The target is a bacterial DUF2442 domain-containing protein.

Target sequence: MNSIYLVEAKYVDNYRIFLKFNTGESGVVDLEDLIMKYKVAAPLQDPQKFSEFFLDSWPTLAWECGFDVAPESLYYRLTRNVAPGLKVA

Starting antibody Fv, numbered sequentially along each chain: VH: QVQLQQSGPRLVRPSQTLSLTCAISGDSVTSDGIIWSWIRQSPSRGLEWLGRTRYVDQPFNKYAVSVESRITVNPDTSRNQFTLQLNSVTPEDTALYYCARETGDLFDPYYFDYWGQGTLVTVSS VL: QSALTQPASVSGSPGQSITISCTGTSSDVGVIDYVHWYQQHPDKAPKVLLYEVSKRASGVSSRFSGSKSGNTASLTISGLQAEDQADYHCQSNLFSHKLVFGGGTKLTVL

Backbone model:
Amino acid sequence: MNSIYLVEAKYVDNYRIFLKFNTGESGVVDLEDLIMKYKVAAPLQDPQKFSEFFLDSWPTLAWECGFDVAPESLYYRLTRNVAPGLKVA
Amino acid sequence: QVQLQQSGPRLVRPSQTLSLTCAISGDSVTSDGIIWSWIRQSPSRGLEWLGRTRYVDQPFNKYAVSVESRITVNPDTSRNQFTLQLNSVTPEDTALYYCARETGDLFDPYYFDYWGQGTLVTVSS
Amino acid sequence: QSALTQPASVSGSPGQSITISCTGTSSDVGVIDYVHWYQQHPDKAPKVLLYEVSKRASGVSSRFSGSKSGNTASLTISGLQAEDQADYHCQSNLFSHKLVFGGGTKLTVL
């Protein structure tokens, strides 16, 4: 699969979201570490704000504060592949 | 060999719409895993990514925040090309505009491996 | 909003090695995972040199090499030649698939 996008996203609790990809794969991811990492994502530390995500035009997870997450990053988290920053060539 | 040939007007009046076309040879605007982008370059801002389109099972687009209210990028599958429309231009939109092929694989970040020749667009009354 | 910082200019003599840096800001970029490099001669479109930090594009000399340490990527050109005189741009895909370019570095070969 060369191209990945989200077809469904539903809030679970805390910083967890159910995702479904165009590949048919689905499951729950925890994004706590990701939203703590970036300054632009600081408003999302409030779970109410975190829950107000939407699928954008790419489509992937996005928030009104301007933070969004690459669908490939979300896919790695779901399938437990090596994180993009840790991938060795 | 992939080649990108740009066309469009070089002079646009303020408040009008800038429209550019990028014709693709040696590849398809609908190629899986390939993304098609517009980038501009000016002395004051350097290289600036504007927006992208990809075709998976339909076209999907994403735009830079700075222009997202004014920009449209569309593929044209029948002519194997993609277009840029930038509405309500001002002199600050004067720049050298490039189309580019954006590539990457499942786990690799995207980069621009083929570029069009560039179109200098001047926005002036 | 994120920016990649490059030196405005660097210079070197033929045969020397030079390094051009590309650093993400800590306020908007947590970690630069991958950086790409483009060479741009005057009046020409940019051309990809390196992708994914250190991989050379097809036809690019092994004199060009790349590395990354922390939030700084480096392009190194060894055996400097007159034809290497050009502008060099770094580019990254930050969080959210946002594509950002560095301000560019003018390399002068003396």

All structures and outcomes described here come from computational prediction, and none has been measured.

The first mutant changes heavy-chain arginine 54 to alanine and scores far below the starting design. From CDR-H2, the arginine hydrogen-bonds to the backbone of target Ile4 and Trp58 and also lies against Trp58. A methyl group can neither donate hydrogen bonds nor reach as far, which probably explains why the antibody can no longer be placed reliably on the target.

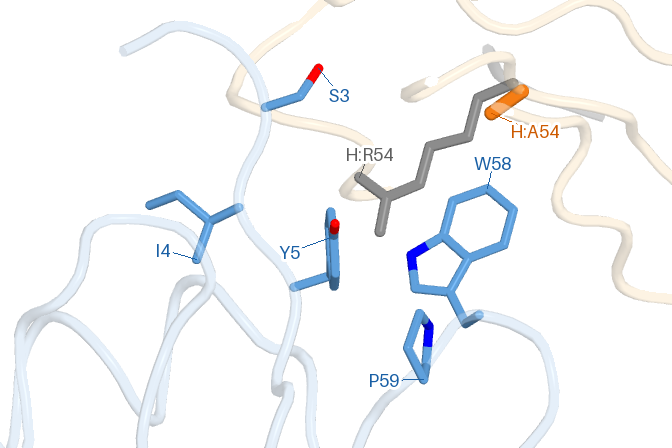
Heavy-chain arginine 54 to alanine, overlaid on the earlier pose, with the old side chain gray, the new one orange, and target residues including Ile4 and Trp58 blue. The close-ups each come from a single predicted structure, whose polar contacts are dashed; the description keeps to bonds found in a majority of the models.

The next mutant combines heavy-chain isoleucine 35 to phenylalanine, aspartate 57 to glycine and aspartate 108 to glycine with light-chain valine 31 to aspartate. It is predicted to weaken binding greatly. Originally, heavy-chain Ile35 rests on target Trp58, heavy-chain Asp57 hydrogen-bonds to target Tyr5, heavy-chain Asp108 grazes target Lys87, and light-chain Val31 meets target Lys37. The mutant has no dependable binding mode, and the loss cannot be assigned to any one swap.

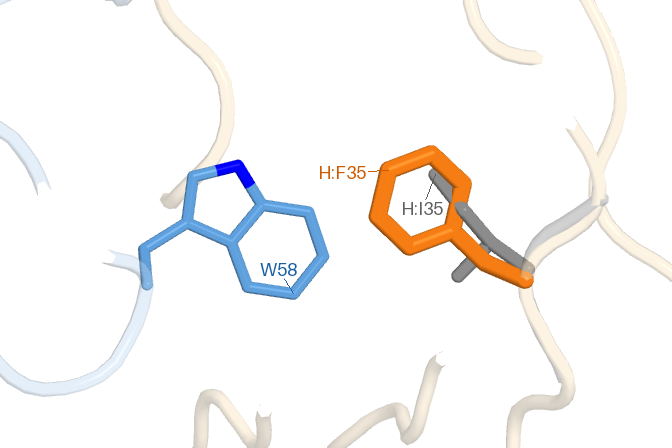
Heavy-chain isoleucine 35 to phenylalanine, overlaid on the earlier pose beside target Trp58.

Changing heavy-chain arginine 52 to leucine is predicted to destabilize the complex severely. This CDR-H2 arginine also lies against target Trp58, and without it the antibody's placement is uncertain. Hydrophobicity alone seems insufficient here: the tryptophan may favor arginine's length and flat, positively charged tip.

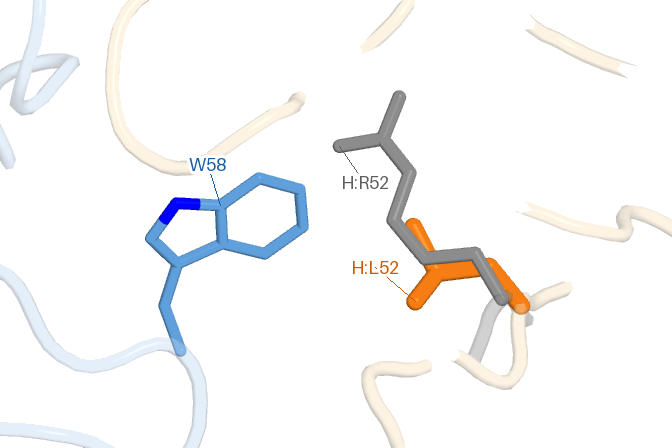
Heavy-chain arginine 52 to leucine, with target Trp58.

Swapping heavy-chain arginine 54 to tryptophan gives a mutant that scores far below the starting design. No clear arrangement of the complex emerges. Tryptophan offers ample packing surface, but its rigid ring probably cannot reproduce arginine's hydrogen bonds to the target backbone.

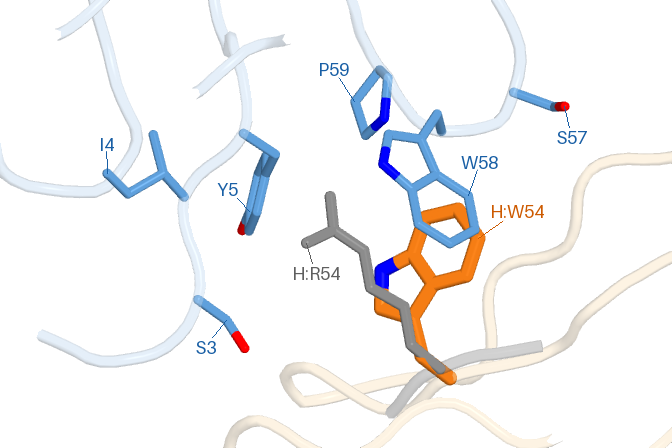
Heavy-chain arginine 54 to tryptophan, overlaid on the earlier pose near target Ile4, Tyr5 and Trp58.

Heavy-chain arginine 54 to tyrosine is predicted to weaken binding. The antibody adopts a different pose, in which the tyrosine sits against target Ile4 and Glu72 and hydrogen-bonds to the glutamate. These contacts apparently do not make up for arginine's backbone bonds and its packing with target Trp58.

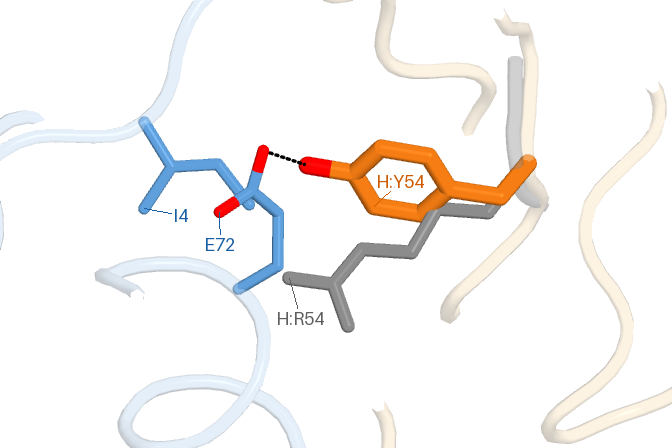
Heavy-chain arginine 54 to tyrosine near target Ile4 and Glu72, with the earlier antibody overlaid on the new pose.

With heavy-chain valine 56 to glutamine, the antibody scores below the starting design. The CDR-H2 valine fits against target Ser3 and Tyr5, whereas glutamine keeps only Tyr5. The pose shifts, and neighboring heavy-chain Asp57 loses both its hydrogen bond and its packing with target Tyr5. A longer, polar side chain may be hard to accommodate without displacing the loop.

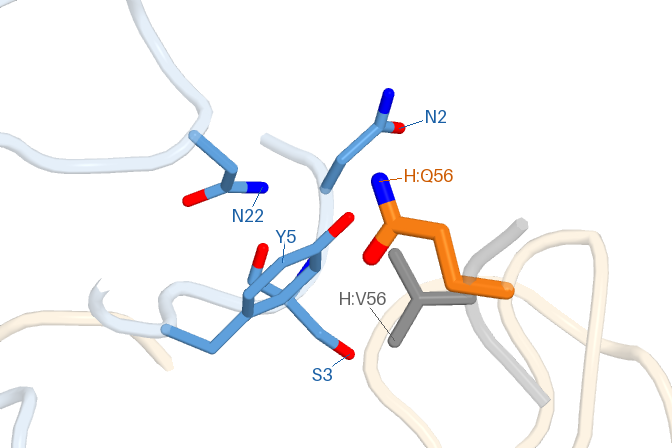
Heavy-chain valine 56 to glutamine, with target Asn2, Ser3, Tyr5 and Asn22.

Heavy-chain glycine 33 to asparagine is predicted to strengthen binding. Glycine, in CDR-H1, hydrogen-bonds to target Ser3 through its backbone; asparagine instead uses its side chain to bond to the backbone of target Asn2. An amide can both donate and accept hydrogen bonds, which plausibly suits the main chain at the target's N-terminus. This mutant becomes the running best.

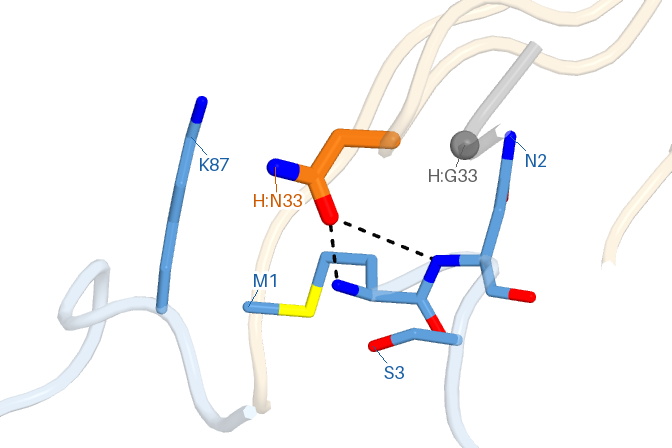
Heavy-chain glycine 33 to asparagine, with target Met1, Asn2 and Ser3.

On that background, heavy-chain isoleucine 34 to tyrosine, leucine 106 to serine and phenylalanine 107 to valine are combined with light-chain phenylalanine 95 to histidine. The mutant scores far below the running best. Before the swaps, heavy-chain Ile34 has no persistent partner, heavy-chain Leu106 brushes target Glu72 and Ser73, and heavy-chain Phe107 leans on target Tyr76. Light-chain Phe95 covers target Tyr38, Val40 and Phe67. Reduced hydrophobic packing by CDR-H3 and CDR-L3 could explain why no reliable pose remains, but the individual effects are unresolved.

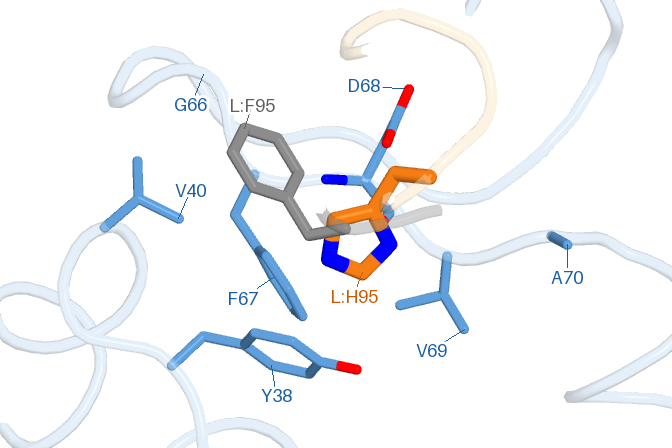
Light-chain phenylalanine 95 to histidine, overlaid on the earlier pose near target Tyr38, Val40 and Phe67.

Another mutant joins heavy-chain isoleucine 35 to methionine and arginine 54 to tyrosine with light-chain leucine 94 to methionine and serine 96 to lysine. It is predicted to destabilize the complex greatly. In a different pose, heavy-chain positions 35 and 54 both leave target Trp58, and the tyrosine again engages target Ile4 and Glu72. Light-chain Met94 gains contact with target Tyr38. Light-chain Lys96 only skims target Trp58 and Asp68, whereas serine hydrogen-bonds to the backbone of target Asp68 and Ala70. The tyrosine swap likely contributes, given its earlier result alone, though its share is unknown.

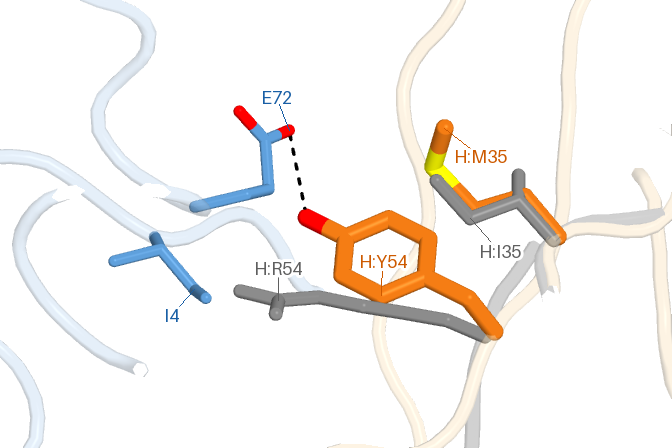
Heavy-chain arginine 54 to tyrosine and isoleucine 35 to methionine, with target Ile4 and Glu72 and the earlier antibody overlaid on the new pose.

Changing heavy-chain asparagine 61 to arginine leaves predicted binding about the same. Either residue hydrogen-bonds to target Ser57 through the CDR-H2 backbone, which probably explains the tolerance. Heavy-chain Asp32 gains a bond to the backbone of target Asn2 without evident benefit, and the swap is not kept.

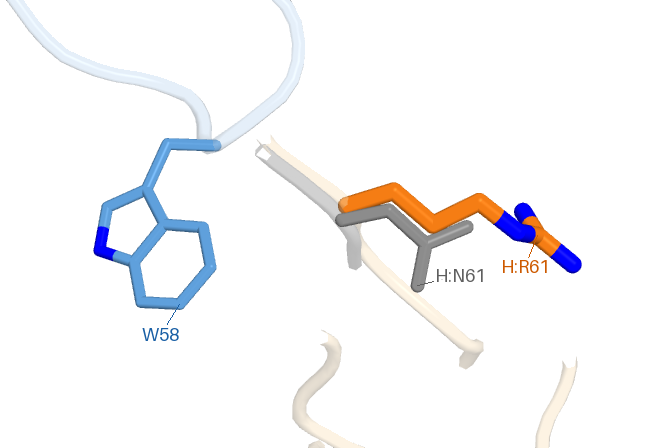
Heavy-chain asparagine 61 to arginine, with target Trp58.

Heavy-chain valine 56 to alanine scores about level with the running best and is not carried forward. Alanine preserves the packing with target Ser3 and Tyr5. Together with the glutamine result, this suggests that a small nonpolar side chain is enough here.

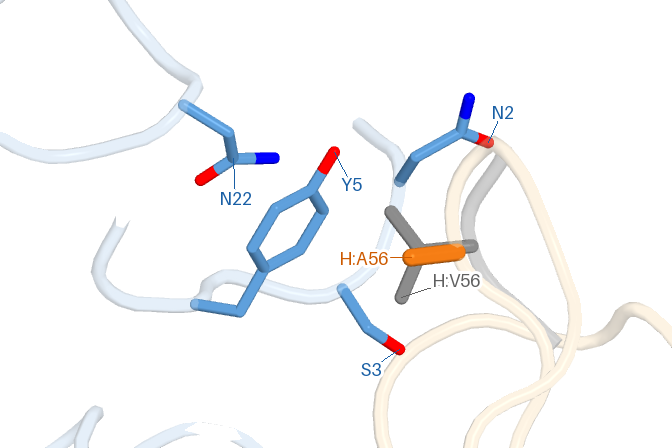
Heavy-chain valine 56 to alanine, with target Asn2, Ser3, Tyr5 and Asn22.

Swapping heavy-chain isoleucine 35 to glutamine is predicted to weaken binding. Glutamine still reaches target Trp58 from CDR-H1, while heavy-chain Asp32 and Asn33 gain hydrogen bonds to target Asn2 and the backbone of target Gly85, respectively. The contacts therefore do not explain the decline. One possibility is that a polar amide suits the tryptophan's surface less well than isoleucine's hydrocarbon.

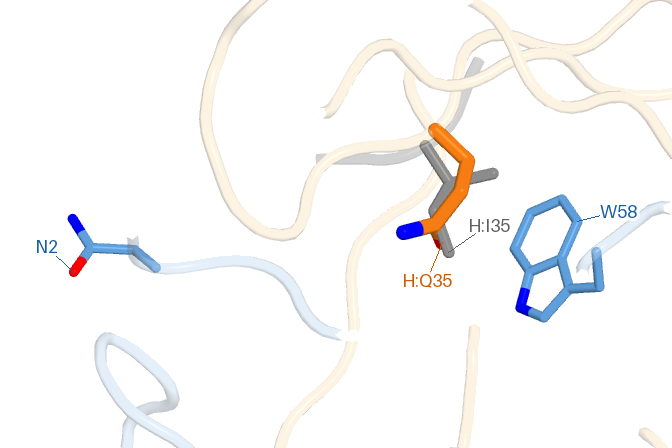
Heavy-chain isoleucine 35 to glutamine, with target Asn2 and Trp58.

Heavy-chain arginine 54 to tyrosine, now made alone on the design carrying heavy-chain Asn33, scores far below the running best. The pose changes again, leaving tyrosine against target Glu72 and removing the bonds to the backbone of target Ile4 and Trp58. The CDR-H1 asparagine does not appear to make this arginine dispensable.

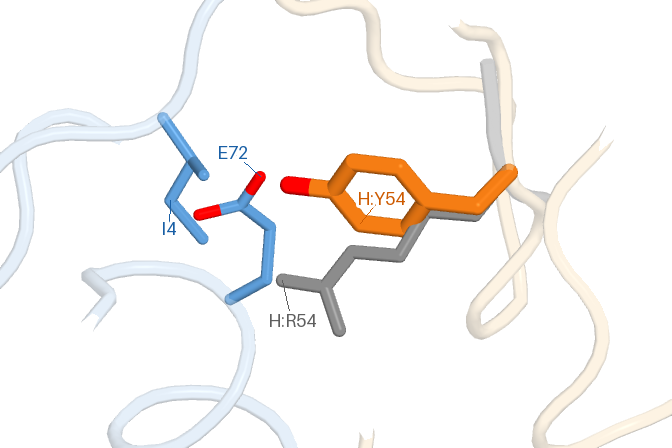
Heavy-chain arginine 54 to tyrosine near target Ile4 and Glu72, with the earlier antibody overlaid on the new pose.

A mutant carrying heavy-chain aspartate 57 to proline is predicted to destabilize the complex sharply. Aspartate both lies against target Tyr5 and hydrogen-bonds to it. Proline lacks the carboxylate and restricts the backbone, so a lost bond, a distorted CDR-H2 or both could underlie the mutant's uncertain placement.

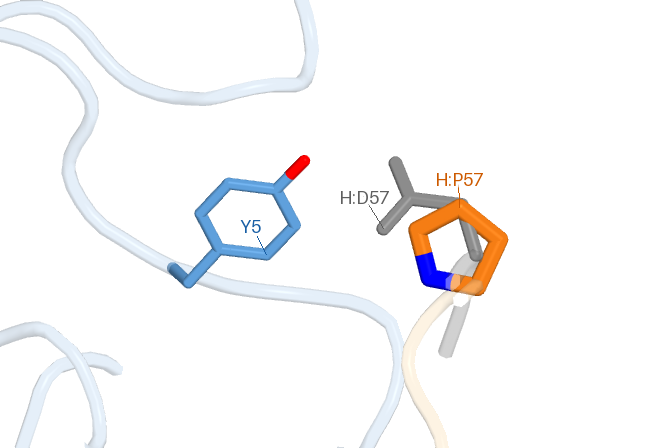
Heavy-chain aspartate 57 to proline, overlaid on the earlier pose beside target Tyr5.

Light-chain leucine 94 to tyrosine makes little difference to predicted binding and is not retained. Neither residue at this CDR-L3 position touches the target consistently. Nearby, light-chain His97 trades packing with target Trp58 and Ala70 for a hydrogen bond to target Asp68, while heavy-chain Asp32 gains contact with target Asn2. These changes may offset one another.

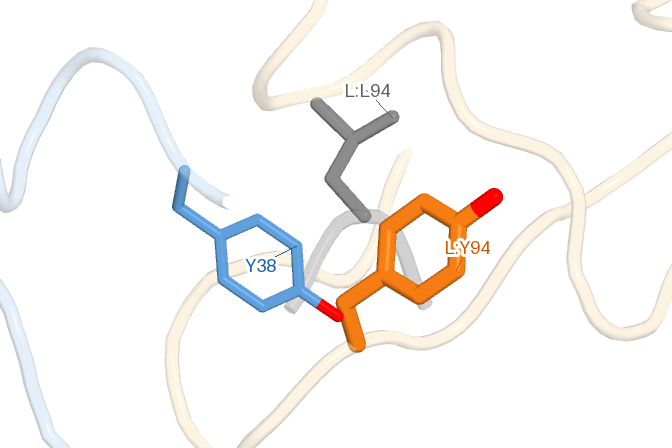
Light-chain leucine 94 to tyrosine, with target Tyr38 and the earlier antibody overlaid on the new pose.

Changing light-chain phenylalanine 95 to methionine is predicted to stabilize the complex. Methionine keeps contact with target Val40 and Phe67 and exchanges target Tyr38 for Asp68. As the pose shifts, light-chain Asp33 gains a hydrogen bond to target Tyr38. Light-chain His97 and heavy-chain Asp32 change just as in the preceding, neutral mutant, so they are unlikely to explain the gain alone. Flexible methionine may let the light chain settle better while still covering the hydrophobic patch. This mutant becomes the running best.

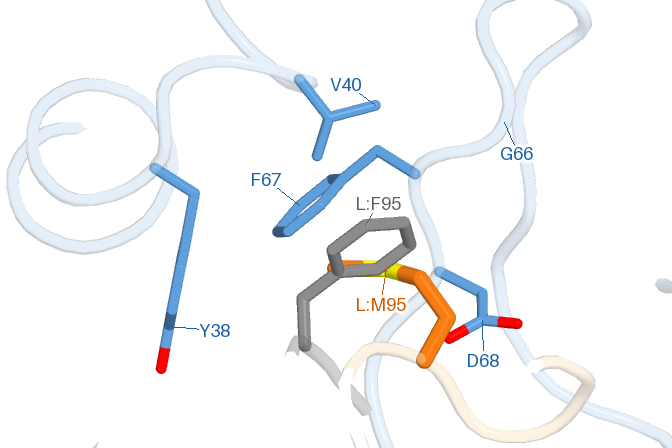
Light-chain phenylalanine 95 to methionine, with target Tyr38, Val40, Phe67 and Asp68.

The next mutant combines heavy-chain aspartate 105 to glutamine with light-chain glycine 30 to aspartate, asparagine 93 to arginine and serine 96 to leucine. It scores above the running best and replaces it. Heavy-chain position 105 loses a marginal contact with target Lys87. Light-chain Asp30 meets target Lys39, a plausible charge match, and light-chain Arg93 grazes target Val88 and Ala89; neither position has a steady partner beforehand. Light-chain Leu96 gives up serine's side-chain hydrogen bond to target Asp68, keeps the backbone one, and nestles against target Asp68 and Ala70. Elsewhere, light-chain Val31 gains packing with target Lys37 and Tyr38, as does light-chain Asp33 with target Val88, while light-chain His97 loses its side-chain bond to target Asp68. Broader light-chain packing may explain the gain, but no single swap can be credited.

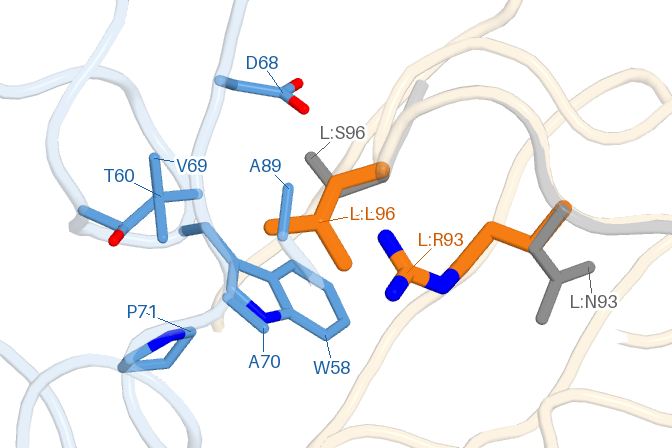
Light-chain serine 96 to leucine and asparagine 93 to arginine, with target Trp58, Asp68, Ala70 and Ala89.

This mutant is the best overall, scoring far above the starting design with a confidently predicted interface. It carries heavy-chain Asn33 and Gln105 and light-chain Asp30, Arg93, Met95 and Leu96.

Final sequence: VH: QVQLQQSGPRLVRPSQTLSLTCAISGDSVTSDNIIWSWIRQSPSRGLEWLGRTRYVDQPFNKYAVSVESRITVNPDTSRNQFTLQLNSVTPEDTALYYCARETGQLFDPYYFDYWGQGTLVTVSS VL: QSALTQPASVSGSPGQSITISCTGTSSDVDVIDYVHWYQQHPDKAPKVLLYEVSKRASGVSSRFSGSKSGNTASLTISGLQAEDQADYHCQSRLMLHKLVFGGGTKLTVL

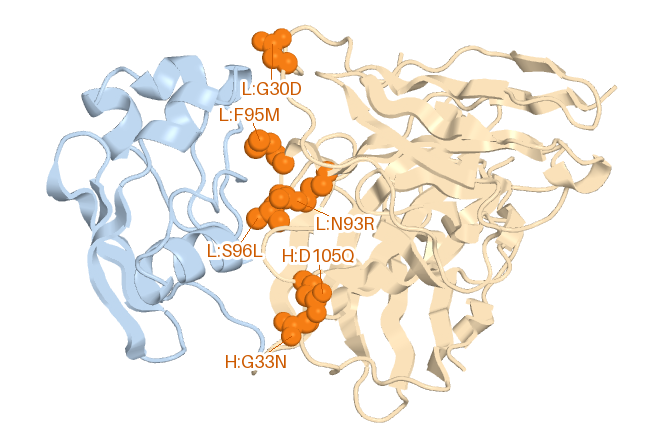
The final complex, with the target pale blue, the antibody pale orange, and side chains that differ from the start as orange spheres.

The predictions favor a binder anchored around target Trp58 and the N-terminal stretch through target Tyr5. On the heavy chain, this means Arg54 to hydrogen-bond to the target backbone, Arg52 and nonpolar Ile35 against the tryptophan, and Asp57 with a small valine or alanine at position 56 beside the tyrosine. Heavy-chain Asn33 adds an amide that, in the final model, bonds to target Ser3 and the backbone of target Met1. Heavy-chain Phe60 against target Tyr5, Trp58 and Pro59, heavy-chain Lys62 paired with target Asp56, and heavy-chain Leu106 and Phe107 on target Tyr76 extend this surface, though none is tested alone.

On the light chain, the predictions favor flexible, hydrophobic methionine at position 95, which in the final model covers target Tyr38, Val40, Phe67 and Asp68. Light-chain Asp33 there forms a salt bridge with target Lys37. Light-chain Leu96 against target Ala70 and light-chain Asp30 beside target Lys39 are supported only as part of a group. The swaps that the predictions disfavor individually all lie in the heavy chain: alanine or the tested aromatics at 54, leucine at 52, proline at 57, and glutamine at 35 or 56.